The target is an ASCH domain-containing protein from Bacillota.

Target sequence: MKCLTIMEPYATLIALGNKRIETRSWKTSFRGRIAIHASKNINKASKEDCLIAEYLTILQPDYIQLAKDKKTVYNFDFGKVVAYADLVDCVQMKVLTDEHAVLSNGLKVEGDELLFGNFEPGRYAWILENVEKVEAAGEVVKGRLGLWNLEV

Starting minibinder sequence: DDDDDEEMEYLLIKLFQAAHSLRKRVRRRGDDNEEELAAIVALLWSLAKILSKMLRRRMSGRHKRRRRRSRDDD

Predicted starting complex, target first:
Amino acid sequence: MKCLTIMEPYATLIALGNKRIETRSWKTSFRGRIAIHASKNINKASKEDCLIAEYLTILQPDYIQLAKDKKTVYNFDFGKVVAYADLVDCVQMKVLTDEHAVLSNGLKVEGDELLFGNFEPGRYAWILENVEKVEAAGEVVKGRLGLWNLEV
Amino acid sequence: DDDDDEEMEYLLIKLFQAAHSLRKRVRRRGDDNEEELAAIVALLWSLAKILSKMLRRRMSGRHKRRRRRSRDDD
């Protein structure tokens, strides 16, 4: 099965159905079912995104929590497959304003979806449908760059 | 300043916890107080958005980083 490794919180946002468009600097001709694999690591920029109001609304209380010492806990399924989805299209981003992005197929992206990805012109929108969340955490799987083959 | 940012982060998360909890109670009740409680939730939500923006400006201003972040591993 094809697999895409995505940093948290964005992998979880896909699994929950809130993020329907993955954004990348590269395209693929592949269409079909893919596994969504959460990266083992989270960087400072992604931690900052978790504190954006629209992210916190979704991620509290299950994924963003407070420890006893008032420190933020990033309670994600790091290194695990978190969802399956259908990759139905891969189209280029053409226009970006403060309110929306326009894709090469004429699709207009607006609202929270803009906050969940990087829609700079020239990048690629990977359109996902039929998301199935993994309810029971599996084992940690080593991620790879690109669209890679997960052995099942 | 890092201590101040951590305290603002804590307050932000506590505010979202309160708003989330109250919103769940409003959805369940459907009673005479529904409109008033919904207005309070909307107010808490608006305050949380303001606080979130203030925190991001403080973090961004200290690092002087203004480009859009990549949200994937290219």
């Amino acid at each position: 099965m094809k697999c895409l490794t995505i940093m948290e919180p964005y992998a979880t946002l896909i699994a929950l159905g809130n993020k329907r468009i993955e954004t990348r600097s590269w395209k693929t001709s592949f269409r079909g079912r893919i596994a969504i694999h959460a990266s083992k690591n989270i960087n400072k920029a992604s931690k900052e995104d978790c504190l954006i109001a629209e992210y916190l609304t979704i991620l509290q209380p299950d994924y963003i929590q407070l420890a006893k010492d008032k420190k933020t806990v990033y309670n994600f399924d790091f290194g695990k497959v978190v969802a399956y989805a259908d990759l139905v299209d891969c189209v280029q981003m053409k226009v970006l304003t403060d309110e929306h992005a326009v894709l090469s197929n004429g699709l207009k992206v607006e609202g929270d979806e803009l906050l969940f990805g990087n829609f700079e012109p020239g990048r690629y929108a990977w359109i996902l449908e039929n998301v199935e969340k993994v309810e029971a955490a599996g084992e940690v799987v080593k991620g790879r760059l690109g669209l890679w083959n997960l052995e099942v | 300043d890092d201590d101040d940012d951590e305290e603002m982060e804590y307050l932000l998360i506590k505010l979202f916890q309160a708003a989330h909890s109250l919103r769940k109670r409003v959805r369940r009740r459907g009673d005479d107080n529904e409109e008033e409680l919904a207005a309070i939730v909307a107010l808490l939500w608006s305050l949380a958005k303001i606080l979130s923006k203030m925190l991001r400006r403080r973090m961004s201003g200290r690092h002087k980083r203004r480009r859009r972040r990549s949200r994937d591993d290219d």

Every structure here is a computed model, and every verdict on binding is a prediction drawn from it rather than a measurement.

The first candidate makes the binder changes Lys14Val, His20Ile and Arg56Tyr. In the starting design, which serves as the template until a candidate beats it, Lys14 of helix 1 rests on target Leu66, His20 grazes target Gln60, and Arg56 of helix 2 lies against target Ile52. Is this candidate predicted to bind less or more avidly than the template?

Less avidly. The model finds no reliable placement for it, so its contacts are unknown. Any of the changes could be responsible, and none is kept.

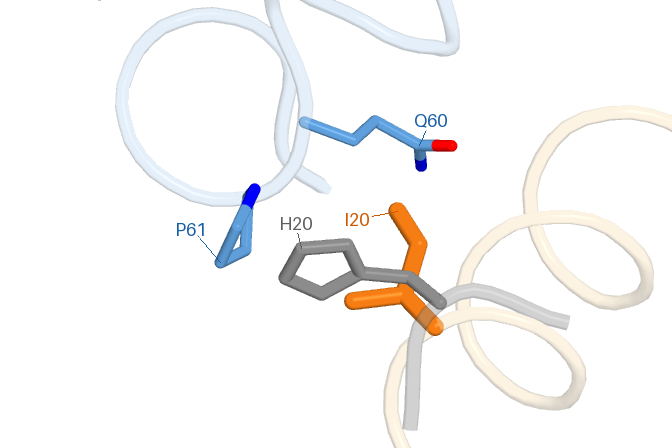
His20Ile beside target Gln60 and Pro61, with the old side chain in gray, the new one in orange and target residues in blue. Each close-up shows one of several predicted models, with close polar atoms joined by dashes; some don't hold up in repeat predictions, and the text doesn't count them.

The next candidate combines Phe16Met, Asp73Pro and Asp74Gln. Phe16, in helix 1, sits against target Ala53, Leu56 and Thr57, while Asp73 and Asp74 in the tail skim target Arg24 and Ser25, respectively. Is it expected to be a poorer binder than the template?

No, a roughly equivalent one in the model, and the template stays. Met16 keeps Leu56 and Thr57 but loses Ala53, both new tail residues brush target Leu145, and binder Ile13 gains a backbone hydrogen bond to target Gln60. A flexible hydrophobic chain seems able to stand in for the aromatic ring.

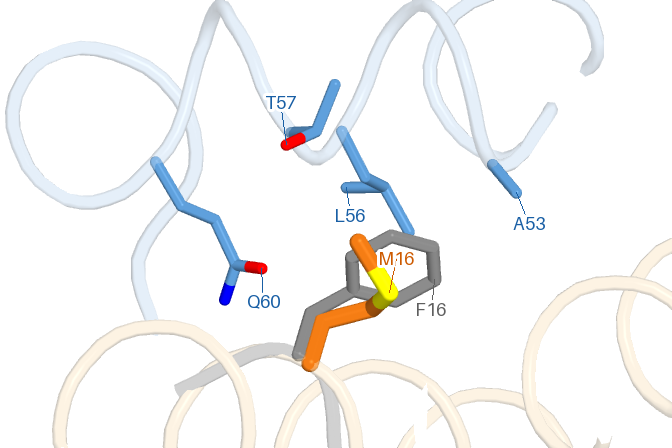
Phe16Met with target Ala53, Leu56, Thr57 and Gln60.

Now take Met59Arg, Arg71Lys and Asp74Val. Met59, in helix 2, leans on target Glu48. In the tail, Arg71 has no lasting partner and Asp74 only just reaches target Ser25. How does this candidate fare in the prediction compared with the template?

About equally, so it is set aside. The binder shifts on the target, and neither Lys71 nor Val74 holds a contact. Arg59 lies against Glu48 without forming a salt bridge, which may explain why the complementary charge brings no evident gain.

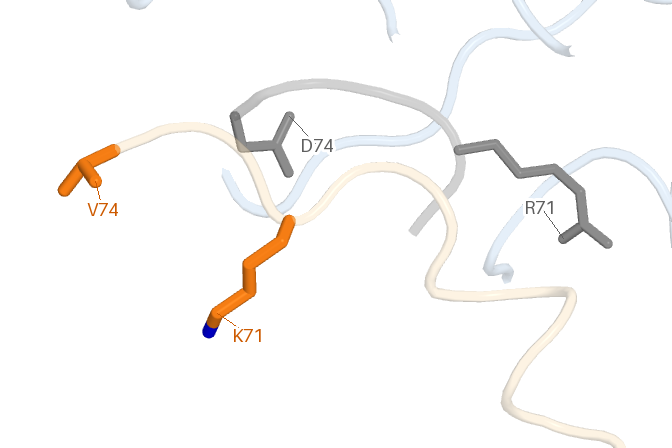
Arg71Lys and Asp74Val, with the old binder overlaid on the new pose and no target residue near enough to draw.

Another candidate carries Arg68Thr in helix 3, with Arg71Ile and Asp72Glu in the tail. Neither arginine engages the target steadily, but Asp72 forms salt bridges with target Arg24 and Arg123. Do these changes impair predicted binding?

No; modelled binding is left about intact, and the template is unchanged. Glu72 trades the salt bridges for contact with target Leu145, Thr68 grazes target Asn118, and binder Leu12 comes off target Leu51. This suggests that those salt bridges are dispensable.

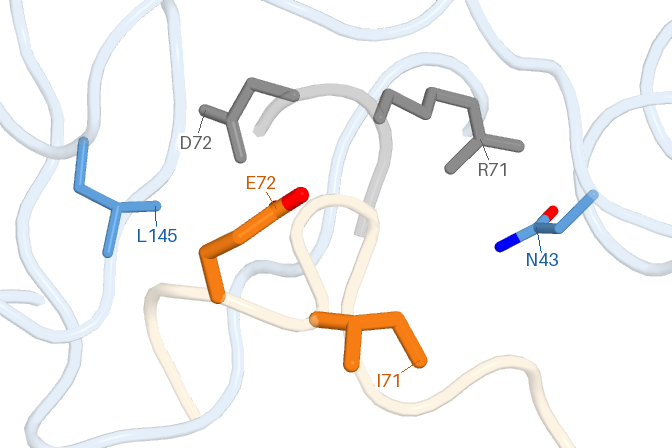
Asp72Glu and Arg71Ile with target Asn43 and Leu145, the old binder overlaid on the new pose.

Consider Ile13Lys, Leu55Lys and Asp74Glu. Ile13, in helix 1, nestles among target Leu51, Ile64, Leu66 and Thr72. Leu55, in helix 2, lightly touches target Leu51, as Asp74 does target Ser25. Is this set predicted to be harmful or helpful?

Harmful, apparently, and no dependable bound arrangement emerges. Burying a charge is costly, so lysine on this largely hydrophobic patch is a plausible cause, although no change is tested alone.

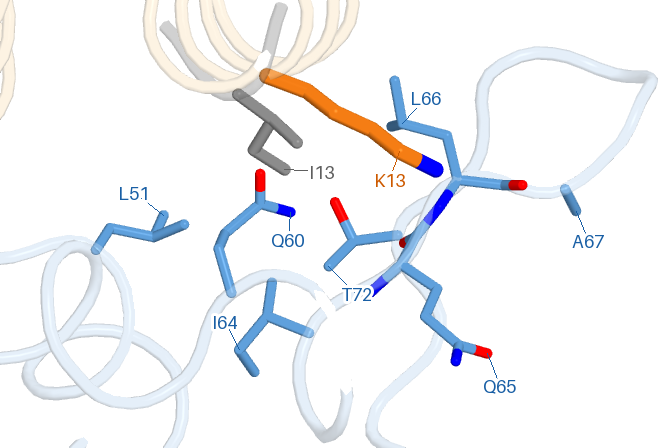
Ile13Lys, overlaid on the earlier design's pose, among target residues including Leu51, Ile64, Leu66 and Thr72.

The following candidate has Tyr10Glu, Ile13Thr and Arg71Ser. Binder Tyr10, in helix 1, lies against target Leu66 and Lys70, next to the patch that Ile13 covers, while Arg71 has no regular partner. Would you expect it to bind less or more avidly than the template?

Less avidly, by prediction, and the model cannot place it with confidence. Both helix 1 changes put more polar groups where the binder meets Leu66, which probably weakens hydrophobic packing.

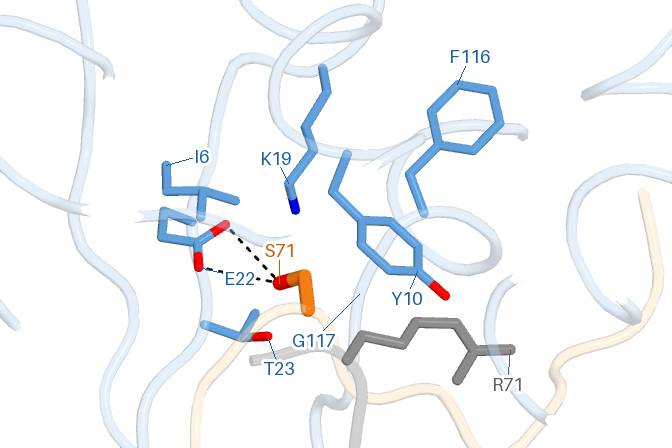
Arg71Ser with target residues including Tyr10, Lys19, Glu22 and Phe116.

Next come Ala38Arg and Arg56Val in helix 2, with Ser70Arg in helix 3. Ala38 makes no stable contact, Arg56 rests on target Ile52, and Ser70 brushes target Arg123. Is this candidate a poorer binder than the template in the model?

No, it is predicted to be a better one, and it becomes the template. Arg70 lies against target Ala45 and Asp49, forming a salt bridge with the latter. Val56 keeps Ile52, Arg38 stays free, and binder Met59 now also reaches target Leu51. The new charge pair and a compact nonpolar partner for Ile52 may both help, but their shares cannot be separated.

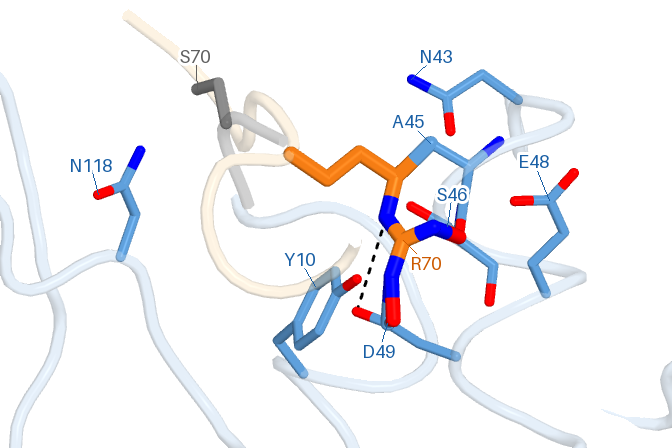
Ser70Arg with target residues including Tyr10, Ala45, Glu48 and Asp49.

On this template, a candidate makes Tyr10Leu, Leu12Phe and Asp72Gln. In helix 1, Tyr10 contacts target Leu66 and Lys70, and Leu12 contacts target Leu51 and Leu56. Asp72 pairs with target Arg123. How is the candidate predicted to fare?

Far worse, with no trustworthy model of the complex. Phenylalanine may crowd the target leucines, and leucine may cover less surface than tyrosine. Position 72 seems a weaker suspect, since an earlier candidate loses its salt bridges at no clear cost.

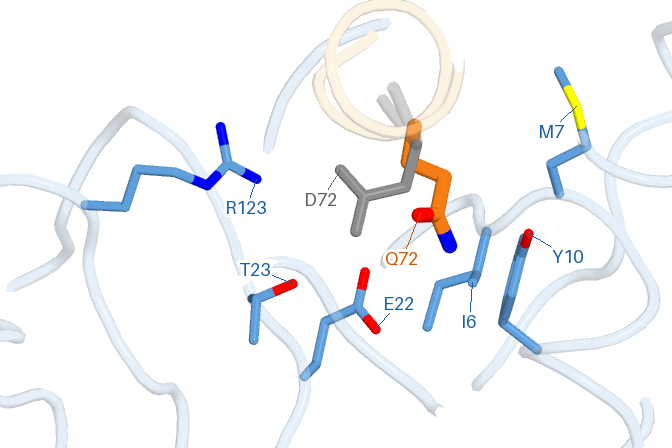
Asp72Gln with target residues including Met7, Glu22 and Arg123.

Glu6Ile, Glu9Thr and Leu12Ile all fall in helix 1. Glu6 forms a salt bridge with target Lys71, Glu9 lies on target Leu51 and hydrogen-bonds to target Thr72, and Leu12 meets target Leu51 and Leu56. Do these changes impair binding in the model?

Yes, predicted binding is severely impaired, and the binder's position becomes uncertain. Isoleucine cannot form the salt bridge, and threonine may be too short for the hydrogen bond. All the new residues also branch close to the backbone, which could destabilize the helix.

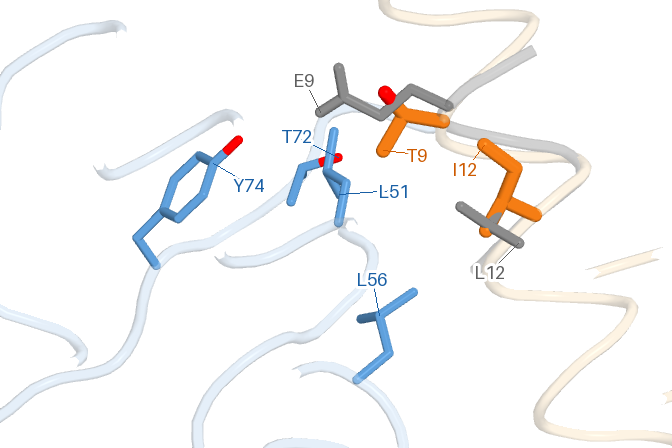
Glu9Thr and Leu12Ile with target Leu51, Leu56, Thr72 and Tyr74.

Glu9Asn, Lys49Met and Arg69Val place a change in each helix. Glu9 engages target Leu51 and Thr72, Lys49 rests on target Ala53, and Arg69 forms a salt bridge with target Glu120. Does the prediction find them harmful or helpful?

Very harmful, apparently. No reliable contacts can be read. The shorter asparagine may fail to reach Thr72, and valine cannot pair with Glu120, so either loss could contribute.

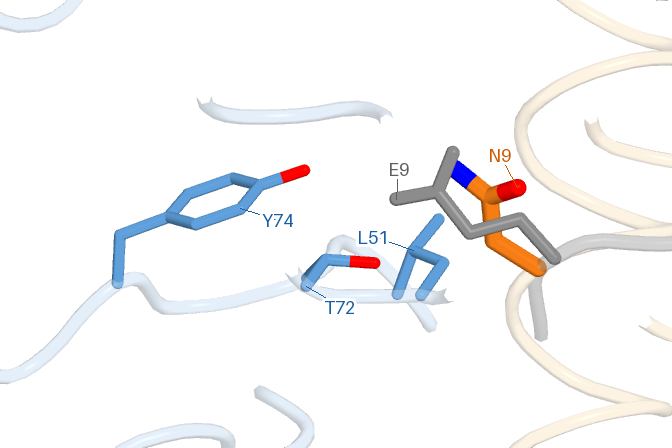
Glu9Asn with target Leu51, Thr72 and Tyr74.

Phe16Met returns, now with Lys49His and Met59Leu. In the template, Phe16 touches target Ala53 and Leu56, Lys49 touches Ala53, and Met59 spans target Glu48 and Leu51. Can you tell whether the candidate is modelled to bind less or more avidly?

More avidly, the model says, and it becomes the template. Met16 keeps Leu56, His49 keeps Ala53 and Leu59 keeps Glu48. Binder Ile13 gains a backbone hydrogen bond to target Gln60, while binder Arg70 loses target Ala45 and Asp49. That hydrogen bond appears in both Met16 candidates, yet only this one improves, so the contacts do not fully explain the gain.

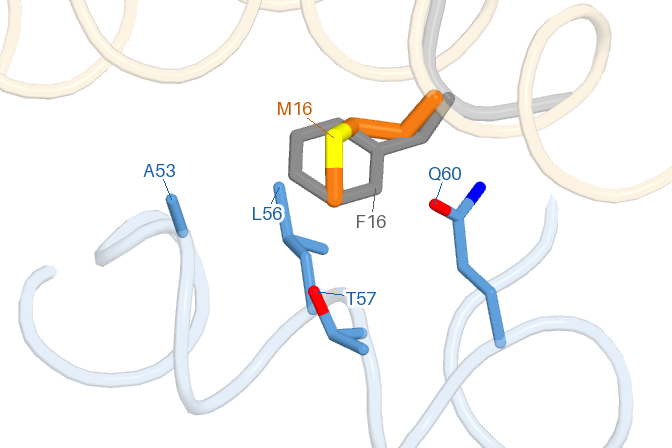
Phe16Met beside target Ala53, Leu56, Thr57 and Gln60.

Glu9Met, Leu12Phe and Leu55Met surround target Leu51. Glu9 and Leu12 press against it, also reaching target Thr72 and Leu56, respectively, while Leu55 only skims it. Is this candidate predicted to be a poorer binder than the template?

Yes, a far poorer one in the model, with no convincing placement. Methionine cannot reproduce the glutamate's hydrogen bond, and Leu12Phe again accompanies a large decline. The fit around Leu51 appears to tolerate little alteration.

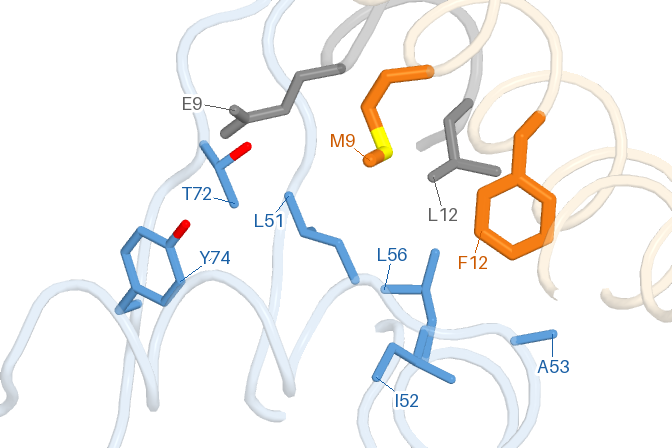
Leu12Phe and Glu9Met with target residues including Leu51, Leu56 and Thr72.

Now pair Ile13Val with Trp45Phe. Ile13 contacts target Leu66 and Thr72 and has its backbone hydrogen bond to target Gln60. Trp45, in helix 2, has no persistent contact in this template. How does the pair fare in the prediction?

It fares better and becomes the template. Val13 keeps Leu66 and Gln60 but releases Thr72, and Phe45 grazes target Thr57. Binder Met16 now reaches Gln60, and binder His20 rests on Thr57 and hydrogen-bonds to the backbone of target Leu56, while binder His63 loses target Lys44. Smaller side chains that remain hydrophobic may let helix 1 settle closer, though neither change can take sole credit.

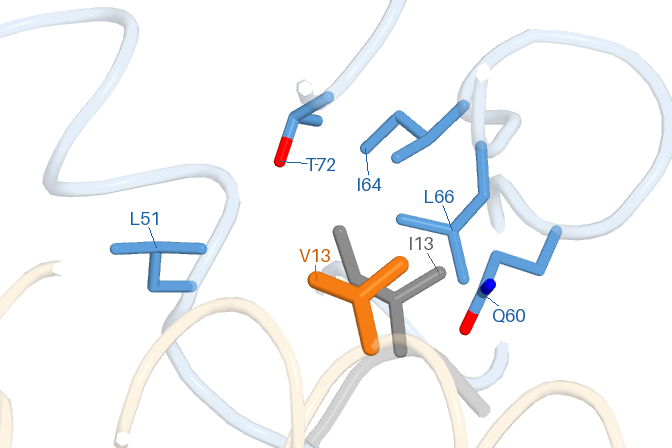
Ile13Val with target Leu51, Gln60, Ile64, Leu66 and Thr72.

Ala42Ser, Met54Glu and Ser60Ala all alter helix 2, at positions with no sustained hold on the target. Are they expected to impair binding?

No; predicted binding is essentially intact, and the template stays. The new residues make no steady contacts either, which probably explains why their polarity matters little.

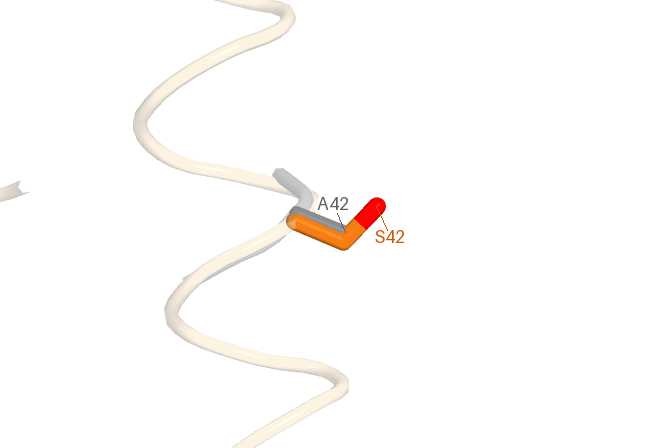
Ala42Ser, with no target residue near enough to draw.

Another candidate joins Leu59Lys to Asp74His. Leu59 lies against target Glu48, and Asp74 brushes target Ser25. Is the pair harmful or helpful to predicted binding?

Harmful, apparently. Lys59 still meets Glu48, but without a salt bridge, and His74 has no stable partner. The binder shifts, and its Arg70 stops packing against target Tyr10. The earlier Arg59 candidate also shifts, at no clear cost relative to methionine, so losing leucine may matter more than gaining a charge. An effect of His74 cannot be excluded.

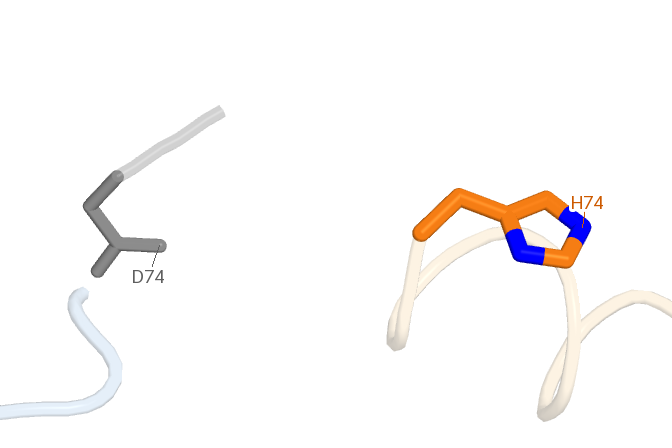
Asp74His, with the old binder overlaid on the new pose and no target residue close enough to show.

Take Asp1Asn at the binder's N-terminus, Leu47Ala in helix 2 and His63Arg in the loop after it. None of the old residues contacts the target consistently in this template. Is the candidate predicted to be a poorer binder?

No, an about equivalent one in the model, and it is not adopted. Arg63 forms a salt bridge with target Glu48, but such a pair may do little more than repay the cost of displacing water.

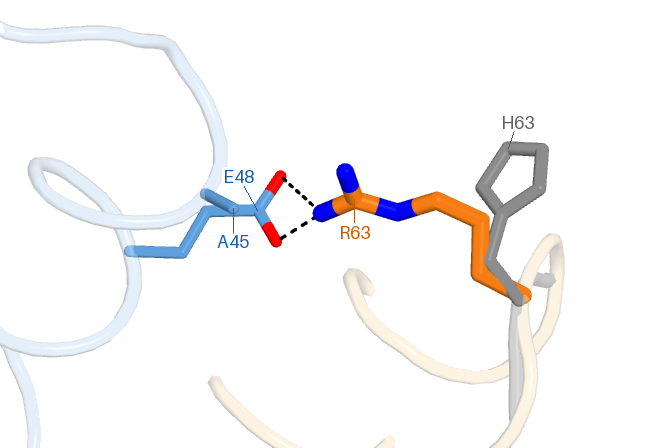
His63Arg with target Ala45 and Glu48.

The best design overall is the template established by Ile13Val and Trp45Phe, which also carries Phe16Met, Ala38Arg, Lys49His, Arg56Val, Met59Leu and Ser70Arg. It is predicted to bind far better than the starting design, and its interface is modelled with confidence.

Final sequence: DDDDDEEMEYLLVKLMQAAHSLRKRVRRRGDDNEEELRAIVALLFSLAHILSKMLVRRLSGRHKRRRRRRRDDD

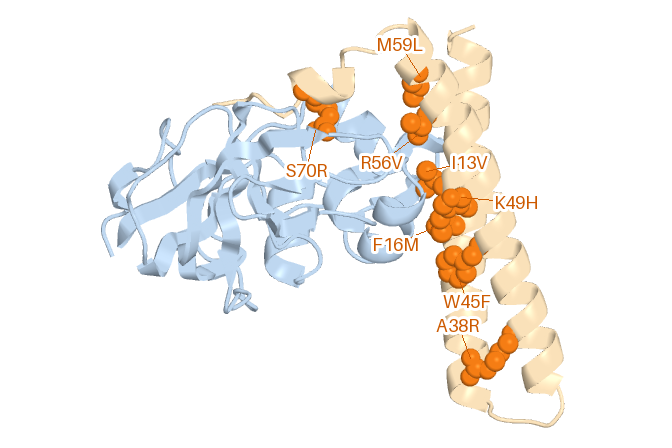
The whole final complex, with the target in pale blue, the binder in pale orange and side chains that differ from the start as orange spheres.

Against this target, the predictions favor a binder whose helix 1 covers the hydrophobic surface of target Leu51, Leu56 and Leu66. They favor binder Tyr10 and Leu12, a small nonpolar residue such as valine at 13, and methionine or phenylalanine at 16. Polar contacts border this core: binder Glu6 to target Lys71, binder Glu9 to target Thr72, and binder His20 to the target backbone at Leu56 and Thr57.

On helix 2, the favored design keeps Ser52, never varied here, hydrogen-bonded to the target backbone at Leu51 and Ala53. Its His49, Val56 and Leu59 supply packing against target Ala53, Ile52 and Glu48, respectively. In helix 3, Arg66 and Arg70 complement target Glu48 and Asp49, although individual salt bridges from this end of the binder seem optional.

The predictions argue against polar or charged residues at binder position 13, replacing Glu9 or Tyr10, bulkier or differently branched residues at 12, and lysine in place of Leu59. Each of these warnings is inferred from changes made in combination.